The target is a bacterial DUF2237 domain-containing protein.

Target sequence: MADRNVLGGPLDPCGTEPLTGFYRDGCCSTGPQDLGRHTICGVVTAEFLAHQRSIGNDLSTPMPAYRFPGLVPGDRWCVTALNWLRAHEDGHACPVVLASTHEATLESVPLEVLRQYAVDVPDDLTDL

Starting minibinder sequence: RSVLERVYDALVKKFGKDSKVVNFFLNWQGQMGPKFTEVDLEVMKEMFPDEADELNILRPFVQ

Co-folded model of the target and the binder:
């Protein structure tokens, strides 16, 4: 299967501890059923987590019914594209792993915005 | 039309697109999986106890 990342390559896994992804397979894969578009592989920060809690997306508190342990800074998580974009607009976005961020993200968030937060592609190489 | 799309539409109609209930559904949809279950309804009622009676609009979707 040829899920593609925002760089045009094969979609890399995002993380398994905690297990993330719309399909809970560790990948930021998406499909017609994924209304939230869990397509951005984020490396969460304390600032990002606090922002997400303030807008109704508490990623820090465990949810045992869903086997969700709560995130700590440094964890990888497939974040919904619009909640990440809102964090960017508010000045609190977390870093992203472009190789693990699904190409569908580009429907909502331009690549040049994502590139500013990339941990896997230096921003200054693509601007020139 | 998937079950999740119909649940989403019902929640938007009842609570509004920008509500915390709708945002919760969109963010935790992956834990719910492709089906909407009794566990999912119970979790939502626990997270939104003031809206618990209104969340019964979702009961026809429970699989």

Every structure and binding outcome here comes from prediction, and none has been measured.

## Mutant 1: M47R

M47R, in helix 3 of the binder, scores above the starting design. The methionine has no stable contact with the target, whereas arginine forms a salt bridge with target D58, hydrogen-bonds to the backbone of T61 and rests against M63. A long chain with a positive tip appears to suit this mix of acidic and nonpolar surface. Although binder N27 loses its hydrogen bond to target N83, this mutant becomes the baseline, the design on which further edits are made.

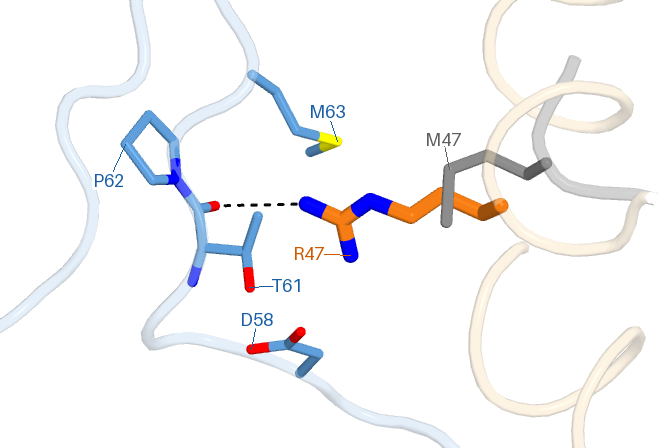
M47R, with the old side chain in gray, the new one in orange, and target D58, T61, P62 and M63 in blue. In every panel, a dashed line is a polar contact in that particular model; the description keeps to bonds found in a majority of the models.

## Mutant 2: G30E

G30E, in helix 2, is expected to hurt badly. The glycine only grazes target F22, and with glutamate the binder cannot be placed reliably. There may be no room here for a charged side chain, so glycine stays.

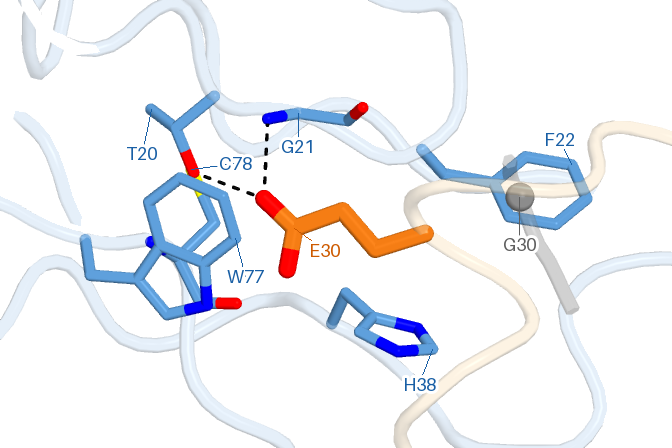
G30E beside target F22, H38, W77 and C78.

## Mutant 3: F24L and R47I

F24L in helix 2 and R47I in helix 3 together come out far behind. In the baseline, both positions lean on target M63, and the arginine also engages D58 and T61. The mutant has no dependable bound structure. Leucine gives up an aromatic face and isoleucine cannot form a salt bridge, so either edit could be responsible.

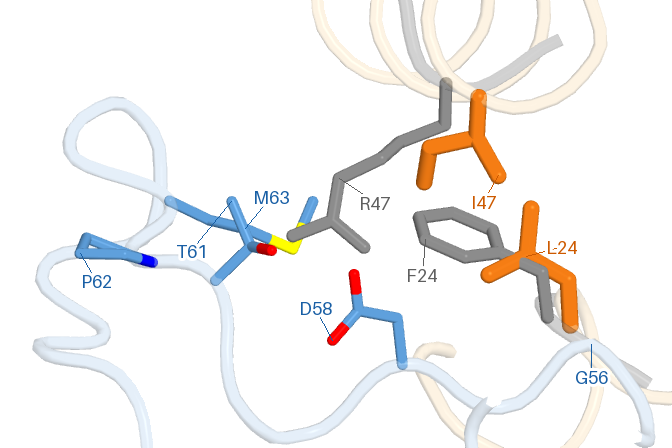
F24L and R47I near target D58, T61 and M63.

## Mutant 4: V43F

V43F, in helix 3, gives a poorer predicted binder. Valine touches target Y66, and phenylalanine reaches M63 as well. Binder N27 regains its bond to target N83, but binder W28 loses target Y66, and binder R47 loses its bond to target T61. The larger ring may win its extra contact by displacing its neighbors.

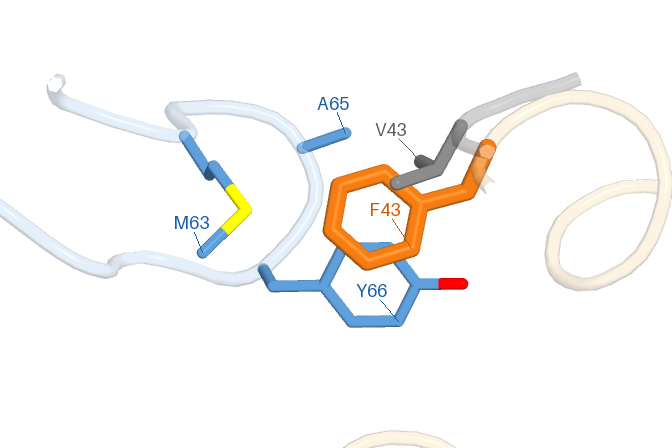
V43F with target M63, A65 and Y66.

## Mutant 5: F24I and R47K

The pair F24I and R47K is inferior by the score. The binder's placement becomes uncertain, so the fate of the old contacts with target D58, T61 and M63 is unknown. Keeping a hydrophobe and a positive charge is evidently not enough: the flat ring, arginine's broader hydrogen-bonding group, or both may matter.

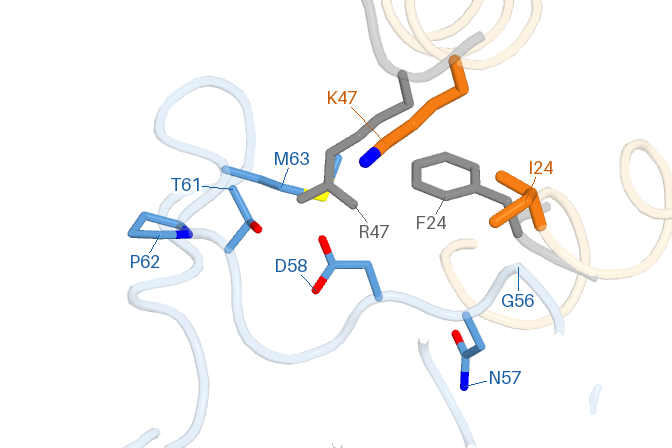
F24I and R47K near target N57, D58, T61 and M63.

## Mutant 6: K20S and R47E

K20S in helix 2, combined with R47E, scores below the baseline. Lysine lies against target G56, while the shorter serine only brushes I55 and G56. Glutamate keeps none of arginine's contacts and is plausibly repelled by target D58, though the effects of the two edits cannot be separated.

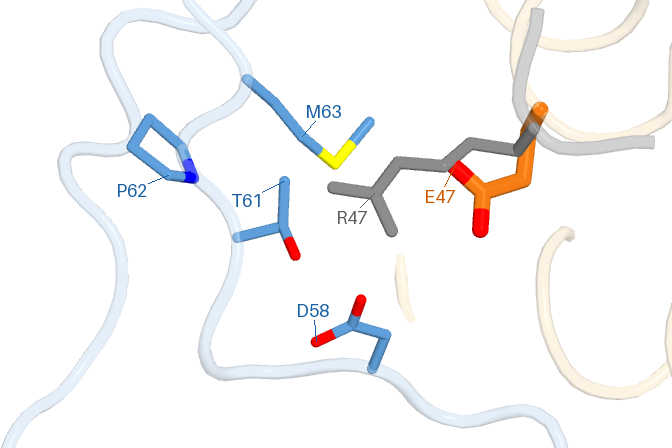
R47E with target D58, T61, P62 and M63.

## Mutant 7: N23K

N23K, in helix 2, makes a much poorer predicted binder. Asparagine hydrogen-bonds to target N83 and the backbone of I55, and the lysine version has no trustworthy binding position. A short amide can both donate and accept hydrogen bonds, a role that a long, charged donor probably cannot fill.

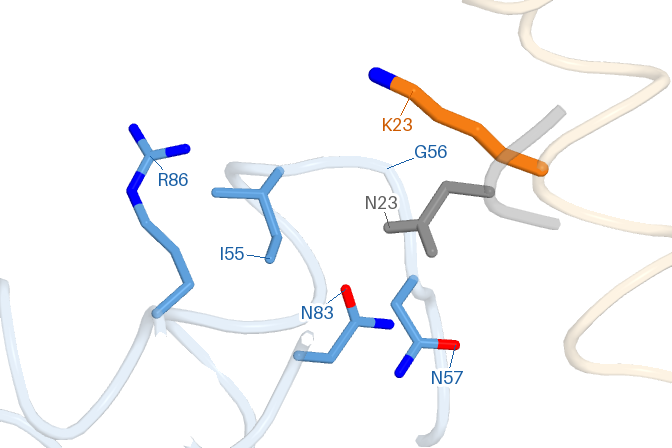
N23K among target I55, N57, N83 and R86.

## Mutant 8: K20T

K20T scores about level with the baseline and is not kept. Threonine sits against target G56 just as lysine does, which suggests that this contact needs neither length nor charge.

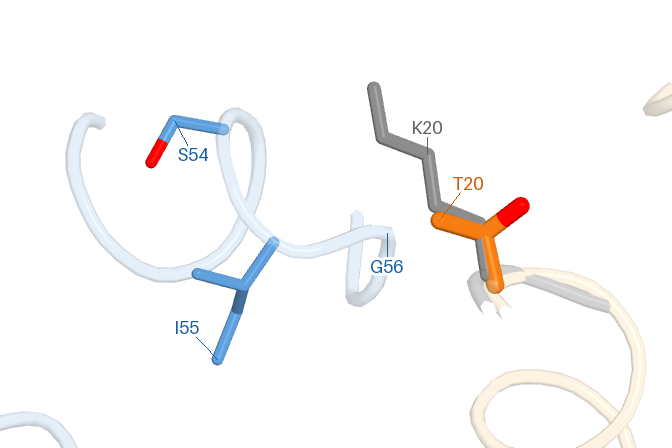
K20T beside target S54, I55 and G56.

## Mutant 9: N23E

N23E comes out far behind. No reliable complex emerges to show what replaces asparagine's bonds to target I55 and N83, but a carboxylate cannot donate a hydrogen bond to a backbone carbonyl. Since both charges fare badly, the site seems to favor a small, neutral amide.

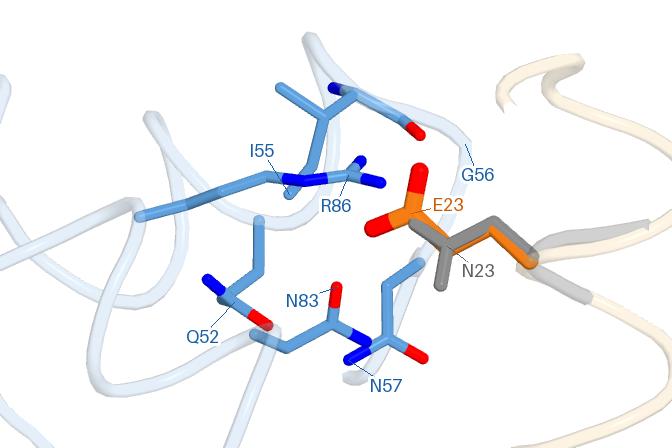
N23E laid onto the earlier design's pose, near target I55, N83 and R86.

## Mutant 10: D40S

D40S, in helix 3, is expected to hurt. Aspartate hydrogen-bonds to target Y66, which serine hardly reaches. Binder W28 also loses target F68 and W77, and binder Q31 loses its bond to target R24. New contacts from binder N27 and M32 do not compensate. The aspartate may help hold this side of the interface in register.

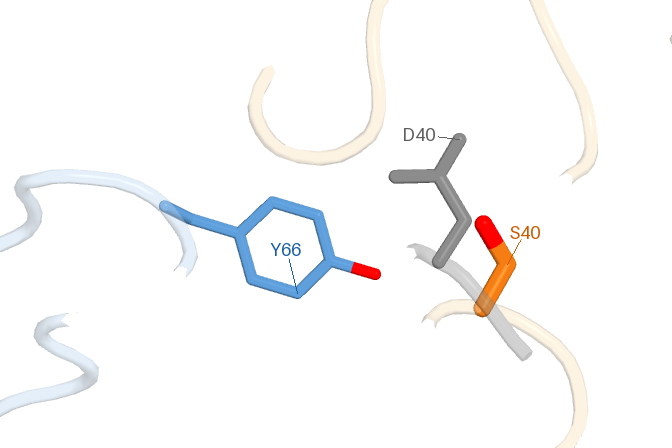
D40S next to target Y66.

## Mutant 11: G33K

G33K, in the loop after helix 2, is superior by the score. Glycine makes no lasting contact, while lysine lies against target F22 and Y23, probably because its long hydrocarbon stem suits aromatic rings. Binder M32 also gains contact with target Y66. Binder L26, Q31 and R47 lose hydrogen bonds to target H38, R24 and T61, respectively, but the added packing seems to outweigh this. G33K joins M47R in the baseline.

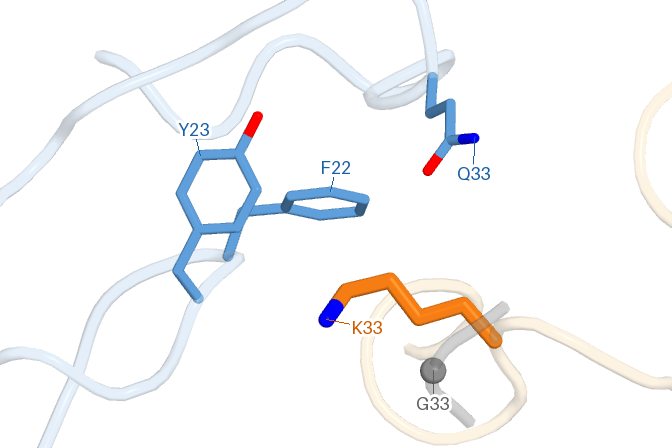
G33K with target F22, Y23 and Q33.

## Mutant 12: L26E

L26E, in helix 2, leaves the prediction essentially unchanged. Leucine covers target L35 and G36, and glutamate retains only L35. Other shifts may cancel out: for example, binder F25 gains contact with target L35, while binder E5 loses it and binder Q29 loses its bond to that residue's backbone. Leucine stays.

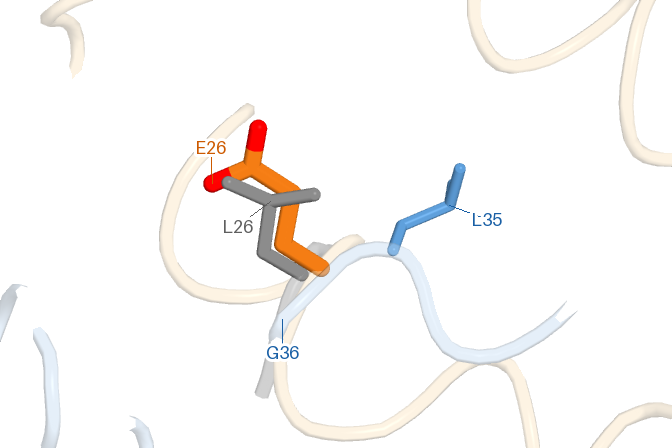
L26E beside target L35 and G36.

## Mutant 13: F24E and K33Y

Together, F24E and K33Y score far below the baseline. The original side chains meet target M63 and the F22–Y23 pair, respectively, and the mutant cannot be positioned with confidence. A charge against methionine is a plausible cost, and every mutant that replaces binder F24 falls behind, but none changes it alone.

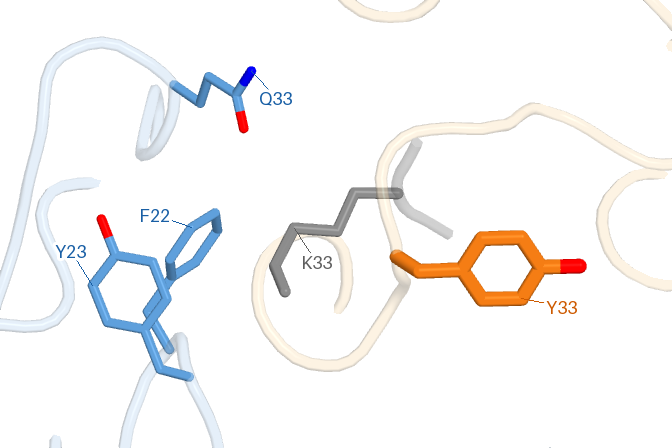
K33Y laid onto the earlier design's pose, near target F22, Y23 and Q33.

## Mutant 14: Y8F and D18P

Y8F in helix 1 and D18P in the following loop yield a poorer predicted binder. Phenylalanine preserves tyrosine's contact with target L35. Proline gives up aspartate's salt bridge to target R86, and binder M32 leaves target Y66. The lost charge, proline's rigid backbone or the missing hydroxyl could each contribute.

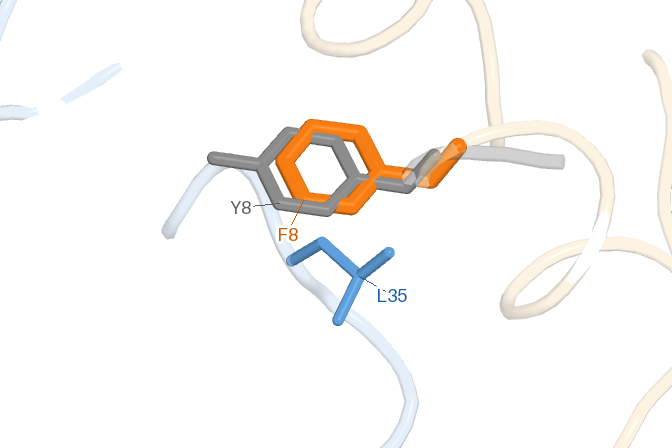
Y8F against target L35.

## Mutant 15: W28F and N56D

W28F in helix 2, with N56D in helix 4, comes out behind. Tryptophan spans target L59, M63, Y66, F68 and W77, and the smaller phenylalanine no longer reaches Y66 or W77. Binder position 56 has no persistent target contact in either form. Binder L26 and R47 recover hydrogen bonds, but reduced packing or an indirect effect of the new charge may cost more.

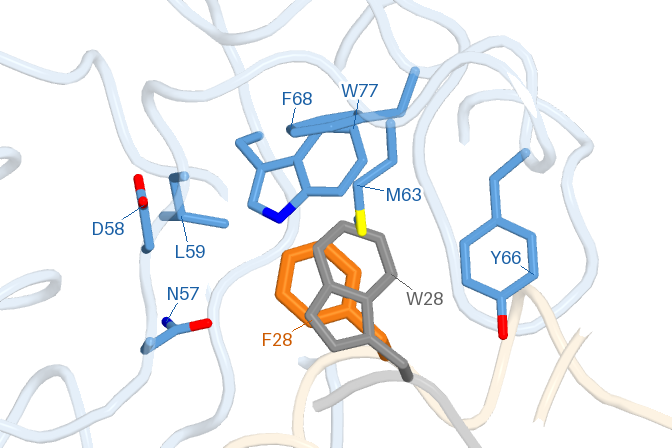
W28F among target L59, M63, Y66, F68 and W77.

## Mutant 16: D18E and Q31I

D18E with Q31I, in the loop and helix 2 respectively, scores about the same as the baseline, and neither is kept. Glutamate fails to maintain the salt bridge to target R86, while isoleucine touches target R24 and Y66 as glutamine does. Binder K33 gains a bond to the backbone of target F22. Unless these effects offset each other, neither the salt bridge nor the amide is essential.

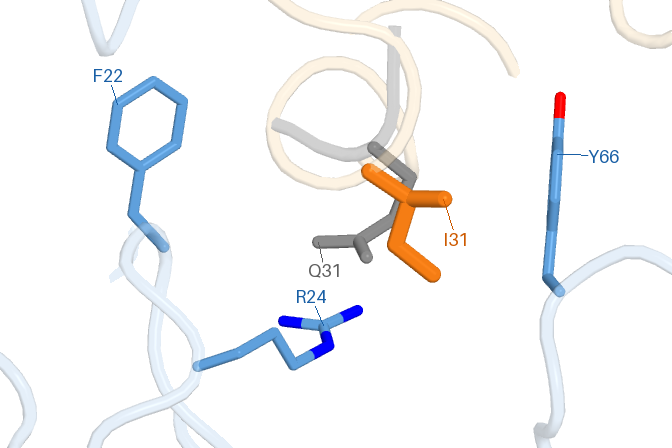
Q31I near target F22, R24 and Y66.

## Mutant 17: Q31F

Q31F alone is expected neither to help nor to hurt, so the baseline stands. The ring keeps glutamine's contacts with target R24 and Y66. Binder L26 recovers its backbone bond to target H38, but binder W28 and M32 both lose target Y66, hinting that neighboring bulky groups compete for that surface.

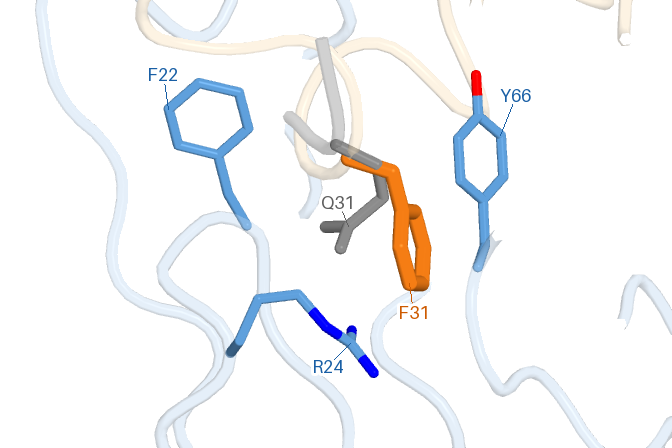
Q31F near target F22, R24 and Y66.

## Mutant 18: W28F and Q31F

W28F and Q31F together come out ahead, and both enter the baseline. Binder F28 holds target L59, M63 and F68 while giving up Y66 and W77. Binder F31 keeps target R24 and Y66 and now reaches F68 too. Binder L26 regains its bond to target H38, and binder R47 regains target T61 and M63.

Neither edit brought a gain in its earlier setting. The smaller ring at position 28 may let the ring at 31 settle into the same aromatic patch, which illustrates why residues a helical turn apart are worth testing together.

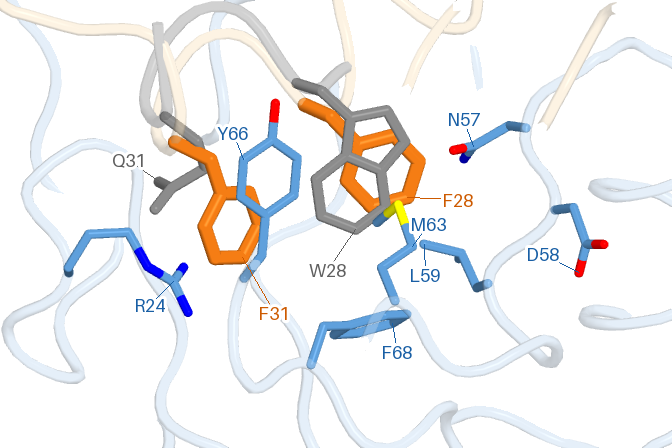
W28F and Q31F with target R24, L59, M63, Y66 and F68.

## Mutant 19: E5Y and F28Y

E5Y in helix 1, paired with F28Y, is inferior by the score. Binder position 5 touches target L35 either way. Binder Y28 retains phenylalanine's packing and adds a hydrogen bond to the backbone of target D58. These contacts do not explain the decline, although burying a hydroxyl can cost more than its new bond returns.

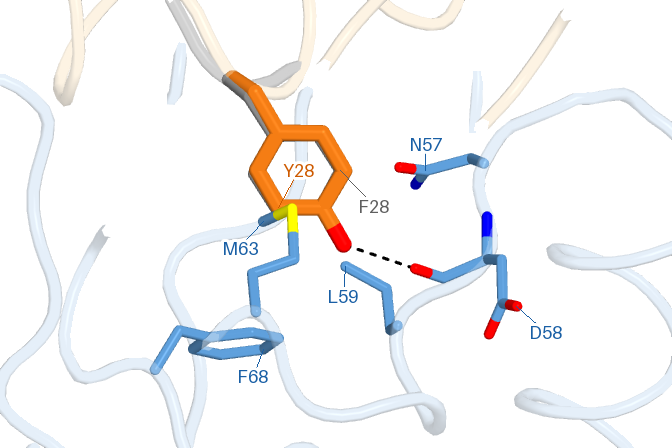
F28Y among target D58, L59, M63 and F68.

## The resulting design

The best design overall is mutant 18, which carries W28F, Q31F, G33K and M47R. It scores far above the starting design, and its interface is predicted with confidence.

Final sequence: RSVLERVYDALVKKFGKDSKVVNFFLNFQGFMKPKFTEVDLEVMKERFPDEADELNILRPFVQ

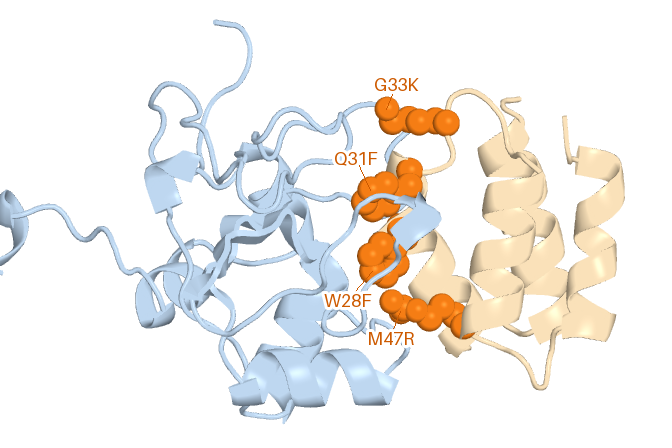
The whole final complex, with the target in pale blue, the binder in pale orange and side chains that differ from the start as orange spheres.

## What this target wants

The predictions favor an interface carried by binder helix 2, with neutral amides supplying hydrogen bonds. Binder N23 bonds to target I55 and N83, binder N27 to target N57, T80 and N83, and binder Q29 to the backbone of target Q33, L35 and G36. Of these amides, only N23 is tested by edits. Alongside them, phenylalanines at binder positions 24, 28 and 31 cover the target patch formed by L59, M63, Y66 and F68, with the last two rings favored as a pair.

Around that helix, the models prefer lysine at 33 against target F22, aspartate at 40 and a compact valine at 43 against target Y66, and arginine at 47 beside target D58, T61 and M63. Binder positions 20 and 26 tolerate the single edits tried.

The predictions argue against a charge at binder position 23, glutamate in place of glycine at 30, serine at 40 and a bulky ring at 43. Replacing binder F24 or R47 also looks unfavorable, though that evidence comes mostly from paired edits.